The target is a DUF4296 domain-containing protein from a Flavobacteriales bacterium. Its site is a helical surface where nonpolar patches lie among charged side chains.

Target sequence: MFPKIIFSLIIFFVSCSPKQDKEQYLPKNTMAEIIAEMELSQAVYKLQQINHQIDIVSITNDIYQRKNTSKEEFDLSLKFYAKSPKDIDEIYNEVIAILVRKQAEAK

Starting minibinder, 70 residues: MSLFSSSGSSDELIERLVDLIKHNIDNTFLVLRTAEAKGLSDSEIIKIMQKLIKEQKEEMRKIMEEMEAA

Folding the sequences together gives this model.
Amino acid sequence: MFPKIIFSLIIFFVSCSPKQDKEQYLPKNTMAEIIAEMELSQAVYKLQQINHQIDIVSITNDIYQRKNTSKEEFDLSLKFYAKSPKDIDEIYNEVIAILVRKQAEAK
Amino acid sequence: MSLFSSSGSSDELIERLVDLIKHNIDNTFLVLRTAEAKGLSDSEIIKIMQKLIKEQKEEMRKIMEEMEAA
């Protein structure tokens, strides 16, 4: 039971992550989630002193892993969307919407 | 393509936009050191983040307007 569950999750994770060639760039909503988490996670770690030894690179790498992506893929996607002002505007409107929702939940 | 090349100007503006975005993400750390000194709650921190993101968006808008006008 236990080994089968772990093996299944590992296979699914690996199979699901390889970009599948259908999308060369991260979706705009994923970009917004990453940016929102980077901004907020830096604030949370710093203000709560959860781990004064952890650095910003470590924080951002954890975010990339949870989103099944990488710094390289994020940077390429950012450069791609930056060619279109509408795309950047949509991404940052979603970042603000994410933060508004998180604030409402914190009440 | 042209001697003056709008393409070269657009590439410069795209690079400025990317650099601004990356700089702003890294620079949030400095802004929040001030909030830390004040002992703010999670809700107050998120409110400051919303304001900061809106200001960053406004800075980007200026560059993006130049891109559209070019």

The binder lays two helices across this site. Helix 1 runs from target A82 and K83 past L78 and M38 to L47, while helix 2 runs from target Q103 past L99 and Y92 to P85. All structures here are computed, so read every effect on binding as a prediction, not a measurement. Each binder mutant is compared with the parent sequence, the best design so far.

## Mutant 1

What does M64I in helix 2 do?

Prediction: The mutant is expected to be a weaker binder. M64 rests against target P85 and I88, and shorter, branched isoleucine may fit there poorly, though the mutant cannot be placed reliably.

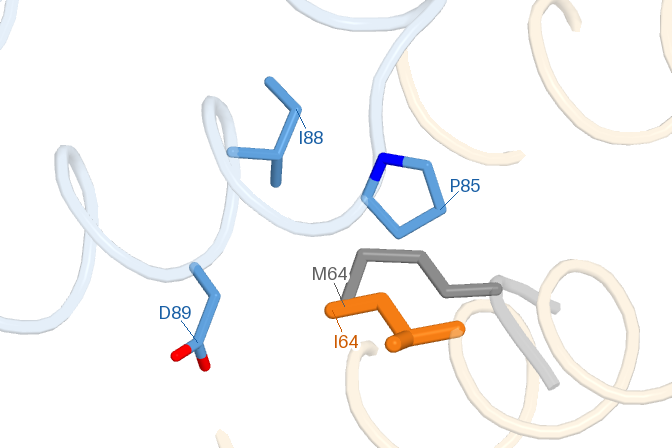
M64I beside target P85, I88 and D89, with the old side chain gray, the new one orange and target residues blue. Throughout, dashed lines are the polar contacts of just the one model drawn; some don't hold up in repeat predictions, and the text doesn't count them.

## Mutant 2

How do L17V and M67S affect binding?

Prediction: The modelled interaction gets weaker, and the binder's position is uncertain. In the parent sequence, L17 touches target A82 and M67 touches target P85. Shortening either could loosen this end of the interface.

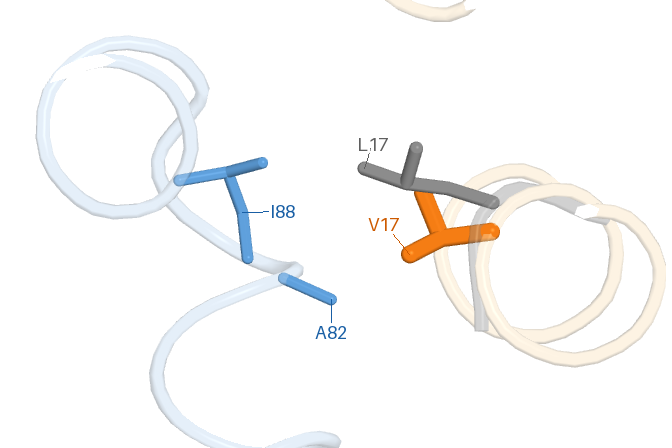
L17V near target A82 and I88, with the mutant laid onto the earlier pose.

## Mutant 3

What follows from reversing a helix 2 charge with K47E?

Prediction: This mutant is predicted to bind worse. K47 only grazes target Q103, and no dependable arrangement emerges for the mutant, so the contacts do not explain the loss.

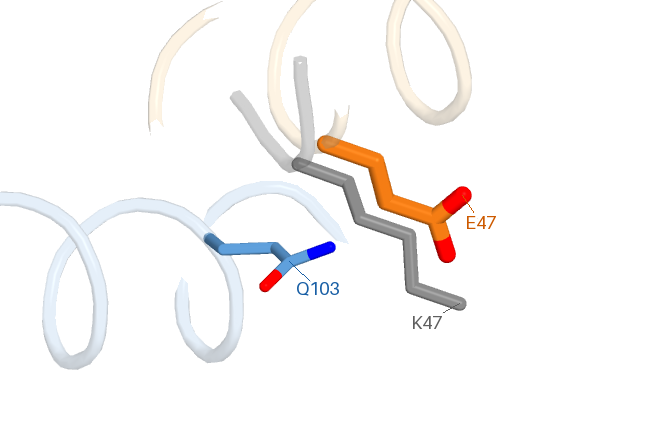
K47E beside target Q103.

## Mutant 4

What happens with I53V and K57L in helix 2?

Prediction: The modelled interaction gets much stronger, and both mutations enter the parent sequence. V53 keeps isoleucine's contacts with target Y92, I96 and L99, but not E39 or V95. L57 stays against target Y92, giving up lysine's salt bridge to D89 and hydrogen bond to N93, while binder R61 now pairs with target D89. Compact nonpolar side chains may suit this patch, though neither mutation can be credited alone.

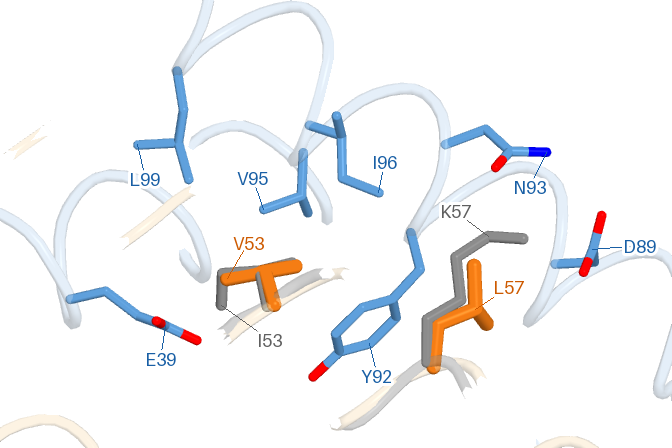
I53V and K57L among target E39, D89, Y92, N93, V95, I96 and L99.

## Mutant 5

Does E36A in helix 1 matter?

Prediction: Modelled binding stays about the same, and the mutation is not kept. E36 leans on target L47, whereas alanine finds no lasting partner, suggesting that this contact contributes little here.

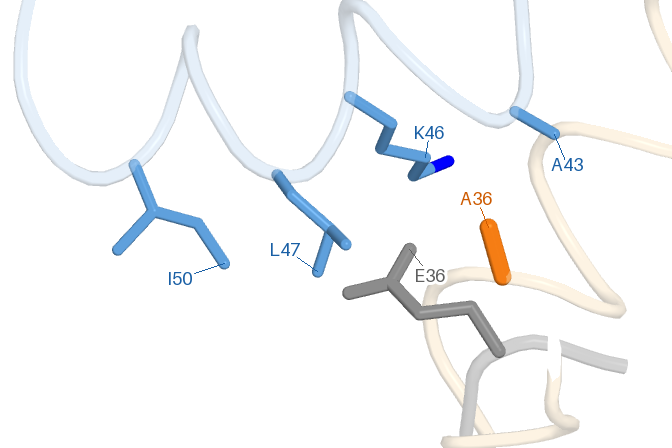
E36A near target A43, K46, L47 and I50.

## Mutant 6

How do I21K, R33E and I46V fare together?

Prediction: The mutant is expected to be a much weaker binder, with no trustworthy placement. I21 sits against target L78 and Y92, I46 meets target L40, L99, K102 and Q103, and R33 has no regular partner. Burying a charge at binder position 21 is a plausible cause, but it is not isolated.

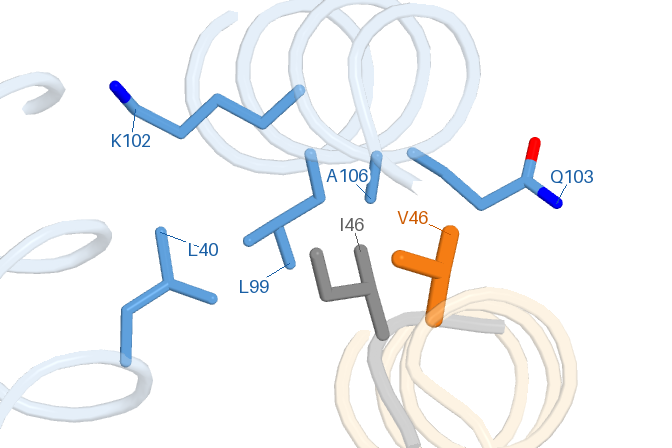
I46V overlaid on the earlier pose, near target L40, L99, K102, Q103 and A106.

## Mutant 7

What do D42A and E68R, at opposite ends of helix 2, do?

Prediction: The pair is predicted to bind far worse. Binder position 42 loses a faint touch on target A106, and R68 only brushes target P85, where glutamate was seated. These small changes hardly explain the drop, although the more positive charge might contribute.

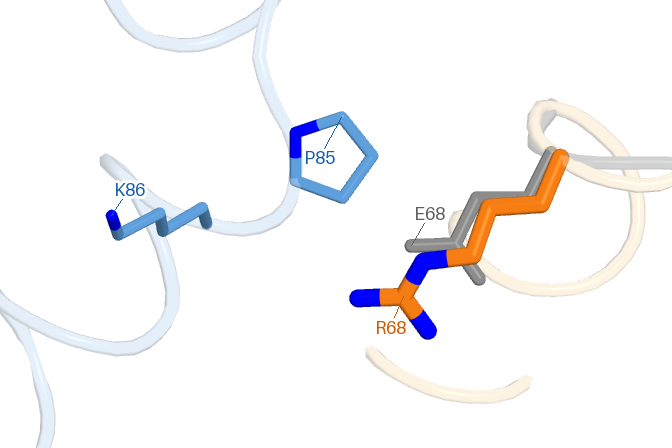
E68R beside target P85 and K86.

## Mutant 8

What is the effect of I21V and K22W in helix 1?

Prediction: A weaker binder is expected. V21 still reaches target L78 and Y92. K22 touches target L78 and forms a salt bridge with D75, despite the like charge of nearby K71, whereas tryptophan lies against target M38 and T60. The new packing may not repay the lost bridge.

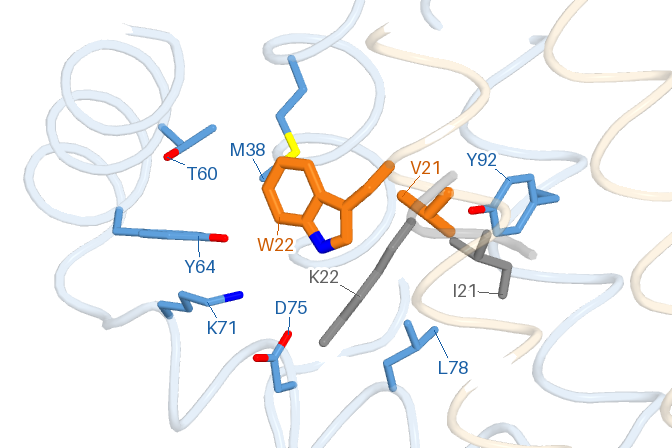
K22W and I21V with target M38, T60, K71, D75, L78 and Y92.

## Mutant 9

How does the binder respond to F29Q with M60I?

Prediction: The modelled interaction gets much weaker, leaving no reliable picture of the complex. In the parent sequence, F29 lies against target Q42 and K46, and M60 against target Y92. Disturbing either patch could be responsible.

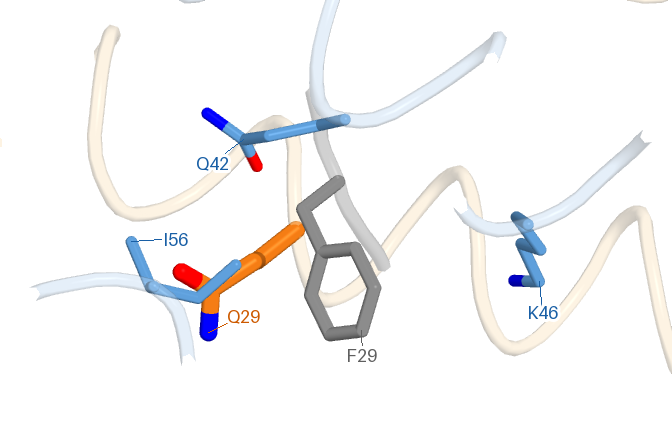
F29Q near target Q42, K46 and I56.

## Mutant 10

What comes of combining L17M, I25M and E68A?

Prediction: This combination is predicted to bind far worse, and its docking is uncertain. The original side chains meet target A82, M38 and P85, respectively. Flexible methionines may seat helix 1 less firmly, while alanine offers less surface on helix 2.

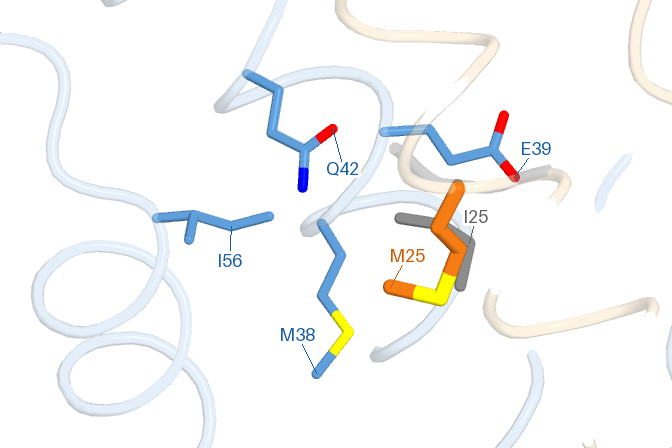
I25M among target M38, E39, Q42 and I56.

## Mutant 11

What does R33S in helix 1 change?

Prediction: The mutant is expected to be a stronger binder and becomes the parent sequence. Neither arginine nor serine holds a lasting target contact, so the effect appears indirect. Elsewhere, binder I25 gains target F74 and binder I45 gains target L47, while binder M67 leaves target K83.

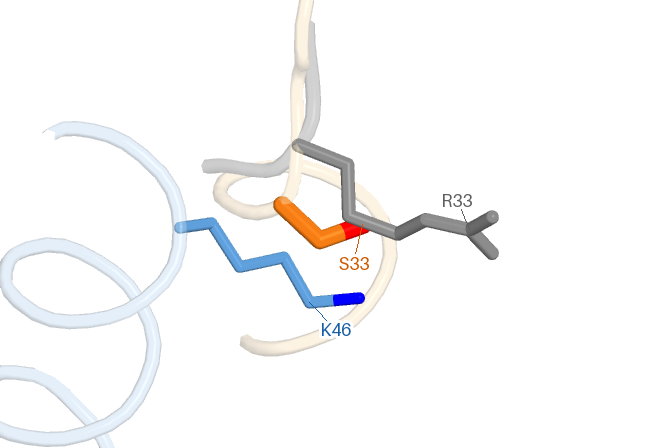
R33S near target K46, with the old binder laid onto the new pose.

## Mutant 12

How does M67S fare on its own?

Prediction: The modelled interaction gets much weaker, with no convincing bound arrangement. M67 covers target P85 from the end of helix 2, which small, polar serine probably cannot do. This may also account for mutant 2.

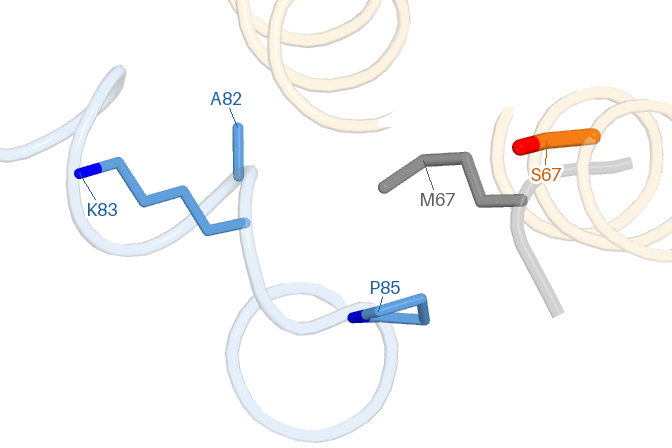
M67S superimposed on the earlier pose, beside target A82, K83 and P85.

## Mutant 13

What happens with Q50M in helix 2?

Prediction: A much weaker binder is expected. Q50 touches target L99 and V100 and hydrogen bonds to the L99 backbone and Q103. Methionine keeps these neighbors but neither bond, and binder S43 also loses its hydrogen bond to target Q103. Packing alone apparently cannot replace the amide here.

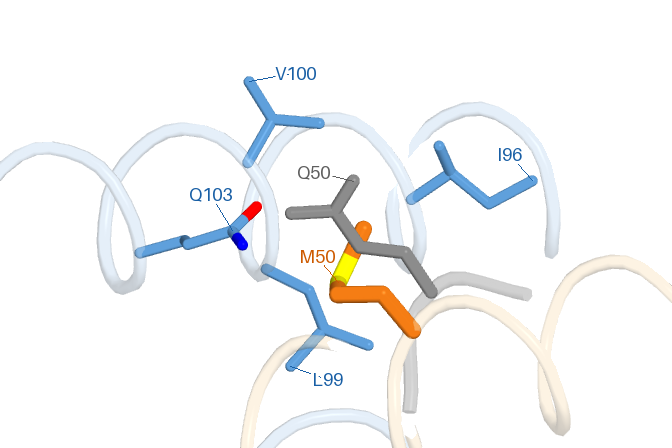
Q50M among target I96, L99, V100 and Q103.

## Mutant 14

What does A37D do near the end of helix 1?

Prediction: It is predicted to bind better, so D37 is carried forward. Alanine rests on target L47, whereas aspartate only skims target Q49. Binder T28 gains target Q42, and binder F29 gains target Y45 and I54, so the benefit may come from helix 1 settling differently.

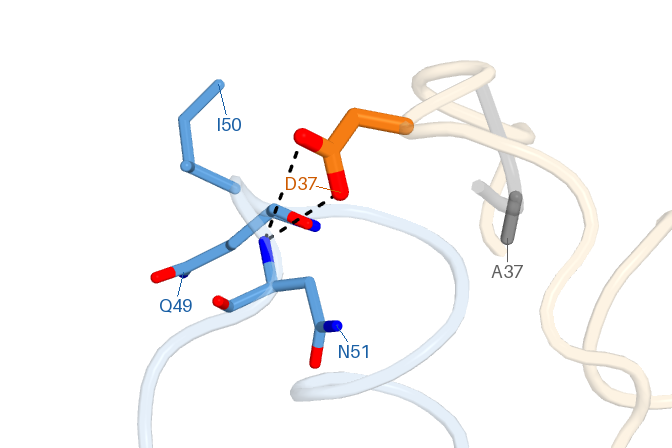
A37D near target Q49, I50 and N51, with the old binder overlaid on the new pose.

## Mutant 15

How do K38I and Q50N affect the interface?

Prediction: The modelled interaction gets far weaker. Binder position 38 loses only a glancing contact with target L47. N50 still hydrogen bonds to target Q103, but loses the bond to the L99 backbone and the packing against L99 and V100. Alongside Q50M, this suggests that both glutamine's reach and its polarity matter, though K38I may contribute.

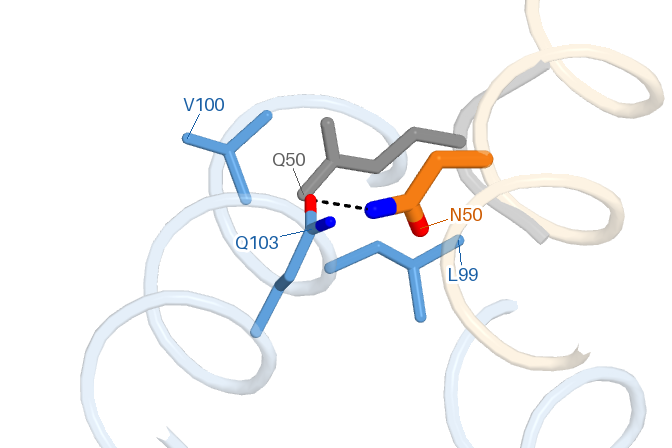
Q50N beside target L99, V100 and Q103.

## Mutant 16

What results from F29Q, E36A and D42L together?

Prediction: The mutant is expected to be a stronger binder, and all three mutations are kept. F29 lay against target Q42, Y45, K46 and I54, whereas Q29 meets target E39 and I56 and hydrogen bonds to Q42. Binder A36 nestles against target A43, K46 and L47, where glutamate no longer had a stable contact. Binder position 42 trades a hydrogen bond to target Q48 for nonpolar contact with L47 and A106.

Better coverage of target L47 may help. However, E36A alone was neutral and F29Q appeared in a losing pair, so the gain belongs to the combination.

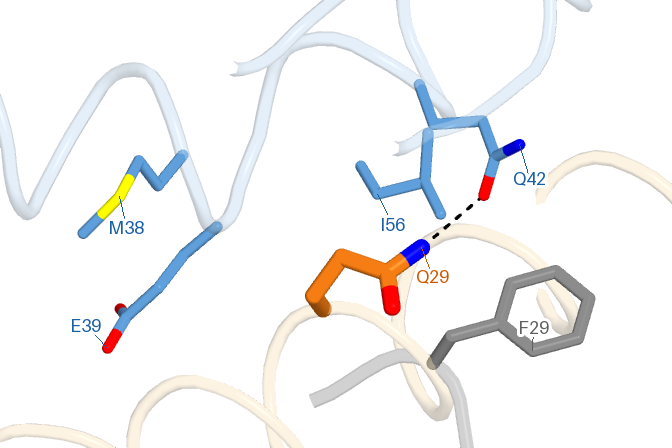
F29Q near target M38, E39, Q42 and I56, with the old binder placed on the new pose.

## Mutant 17

What do I14E, I46S and L57F do together?

Prediction: This mutant is predicted to bind worse and is not kept. E14 gains a salt bridge to target K83 but loses isoleucine's contact with A82. S46 retains target Q103 while losing L99 and K102. F57 adds target D89 and N93 to leucine's contact with Y92. The lost nonpolar packing may outweigh these additions.

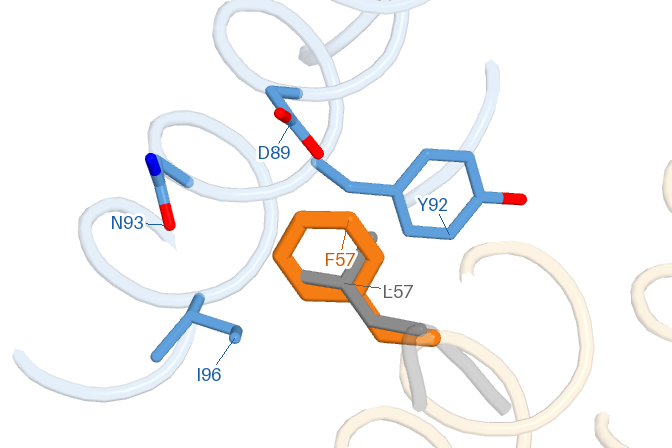
L57F among target D89, Y92, N93 and I96.

The best design overall is mutant 16, which carries F29Q, R33S, E36A, A37D, D42L, I53V and K57L. It is predicted to bind far better than the starting design, with a confidently modelled interface.

Final sequence: MSLFSSSGSSDELIERLVDLIKHNIDNTQLVLSTAADKGLSLSEIIKIMQKLVKEQLEEMRKIMEEMEAA

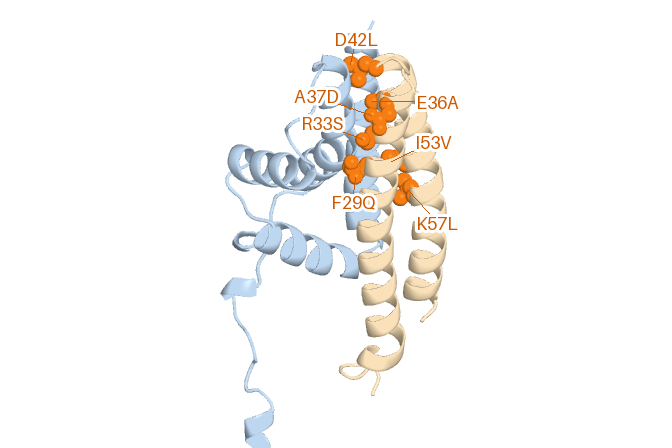
The whole final complex, with the target pale blue, the binder pale orange and side chains that differ from the start as orange spheres.

Against this target, the predictions favor a nonpolar face spanning both binder helices. On helix 1, I21 covers target L78, I88 and Y92, and I25 covers target I35 and M38. On helix 2, V53, L57 and M60 surround target Y92, while I46 and M49 meet target L99. Long methionines at binder positions 64 and 67 suit target P85, and binder A36, L42 and I45 enclose target L47.

Around that face, the favored design has salt bridges from binder E15, K22, D37 and R61 to target K79, D75, K46 and D89, respectively. Binder Q29 and S33 hydrogen bond to target Q42. Glutamine is preferred at binder position 50, although its hydrogen bonds do not persist in the final model.

Single mutations argue against isoleucine at binder position 64, serine at 67, methionine at 50 and glutamate at 47. Combined mutations caution, less certainly, against placing a charge at binder position 21, removing the K22 salt bridge or shrinking I46.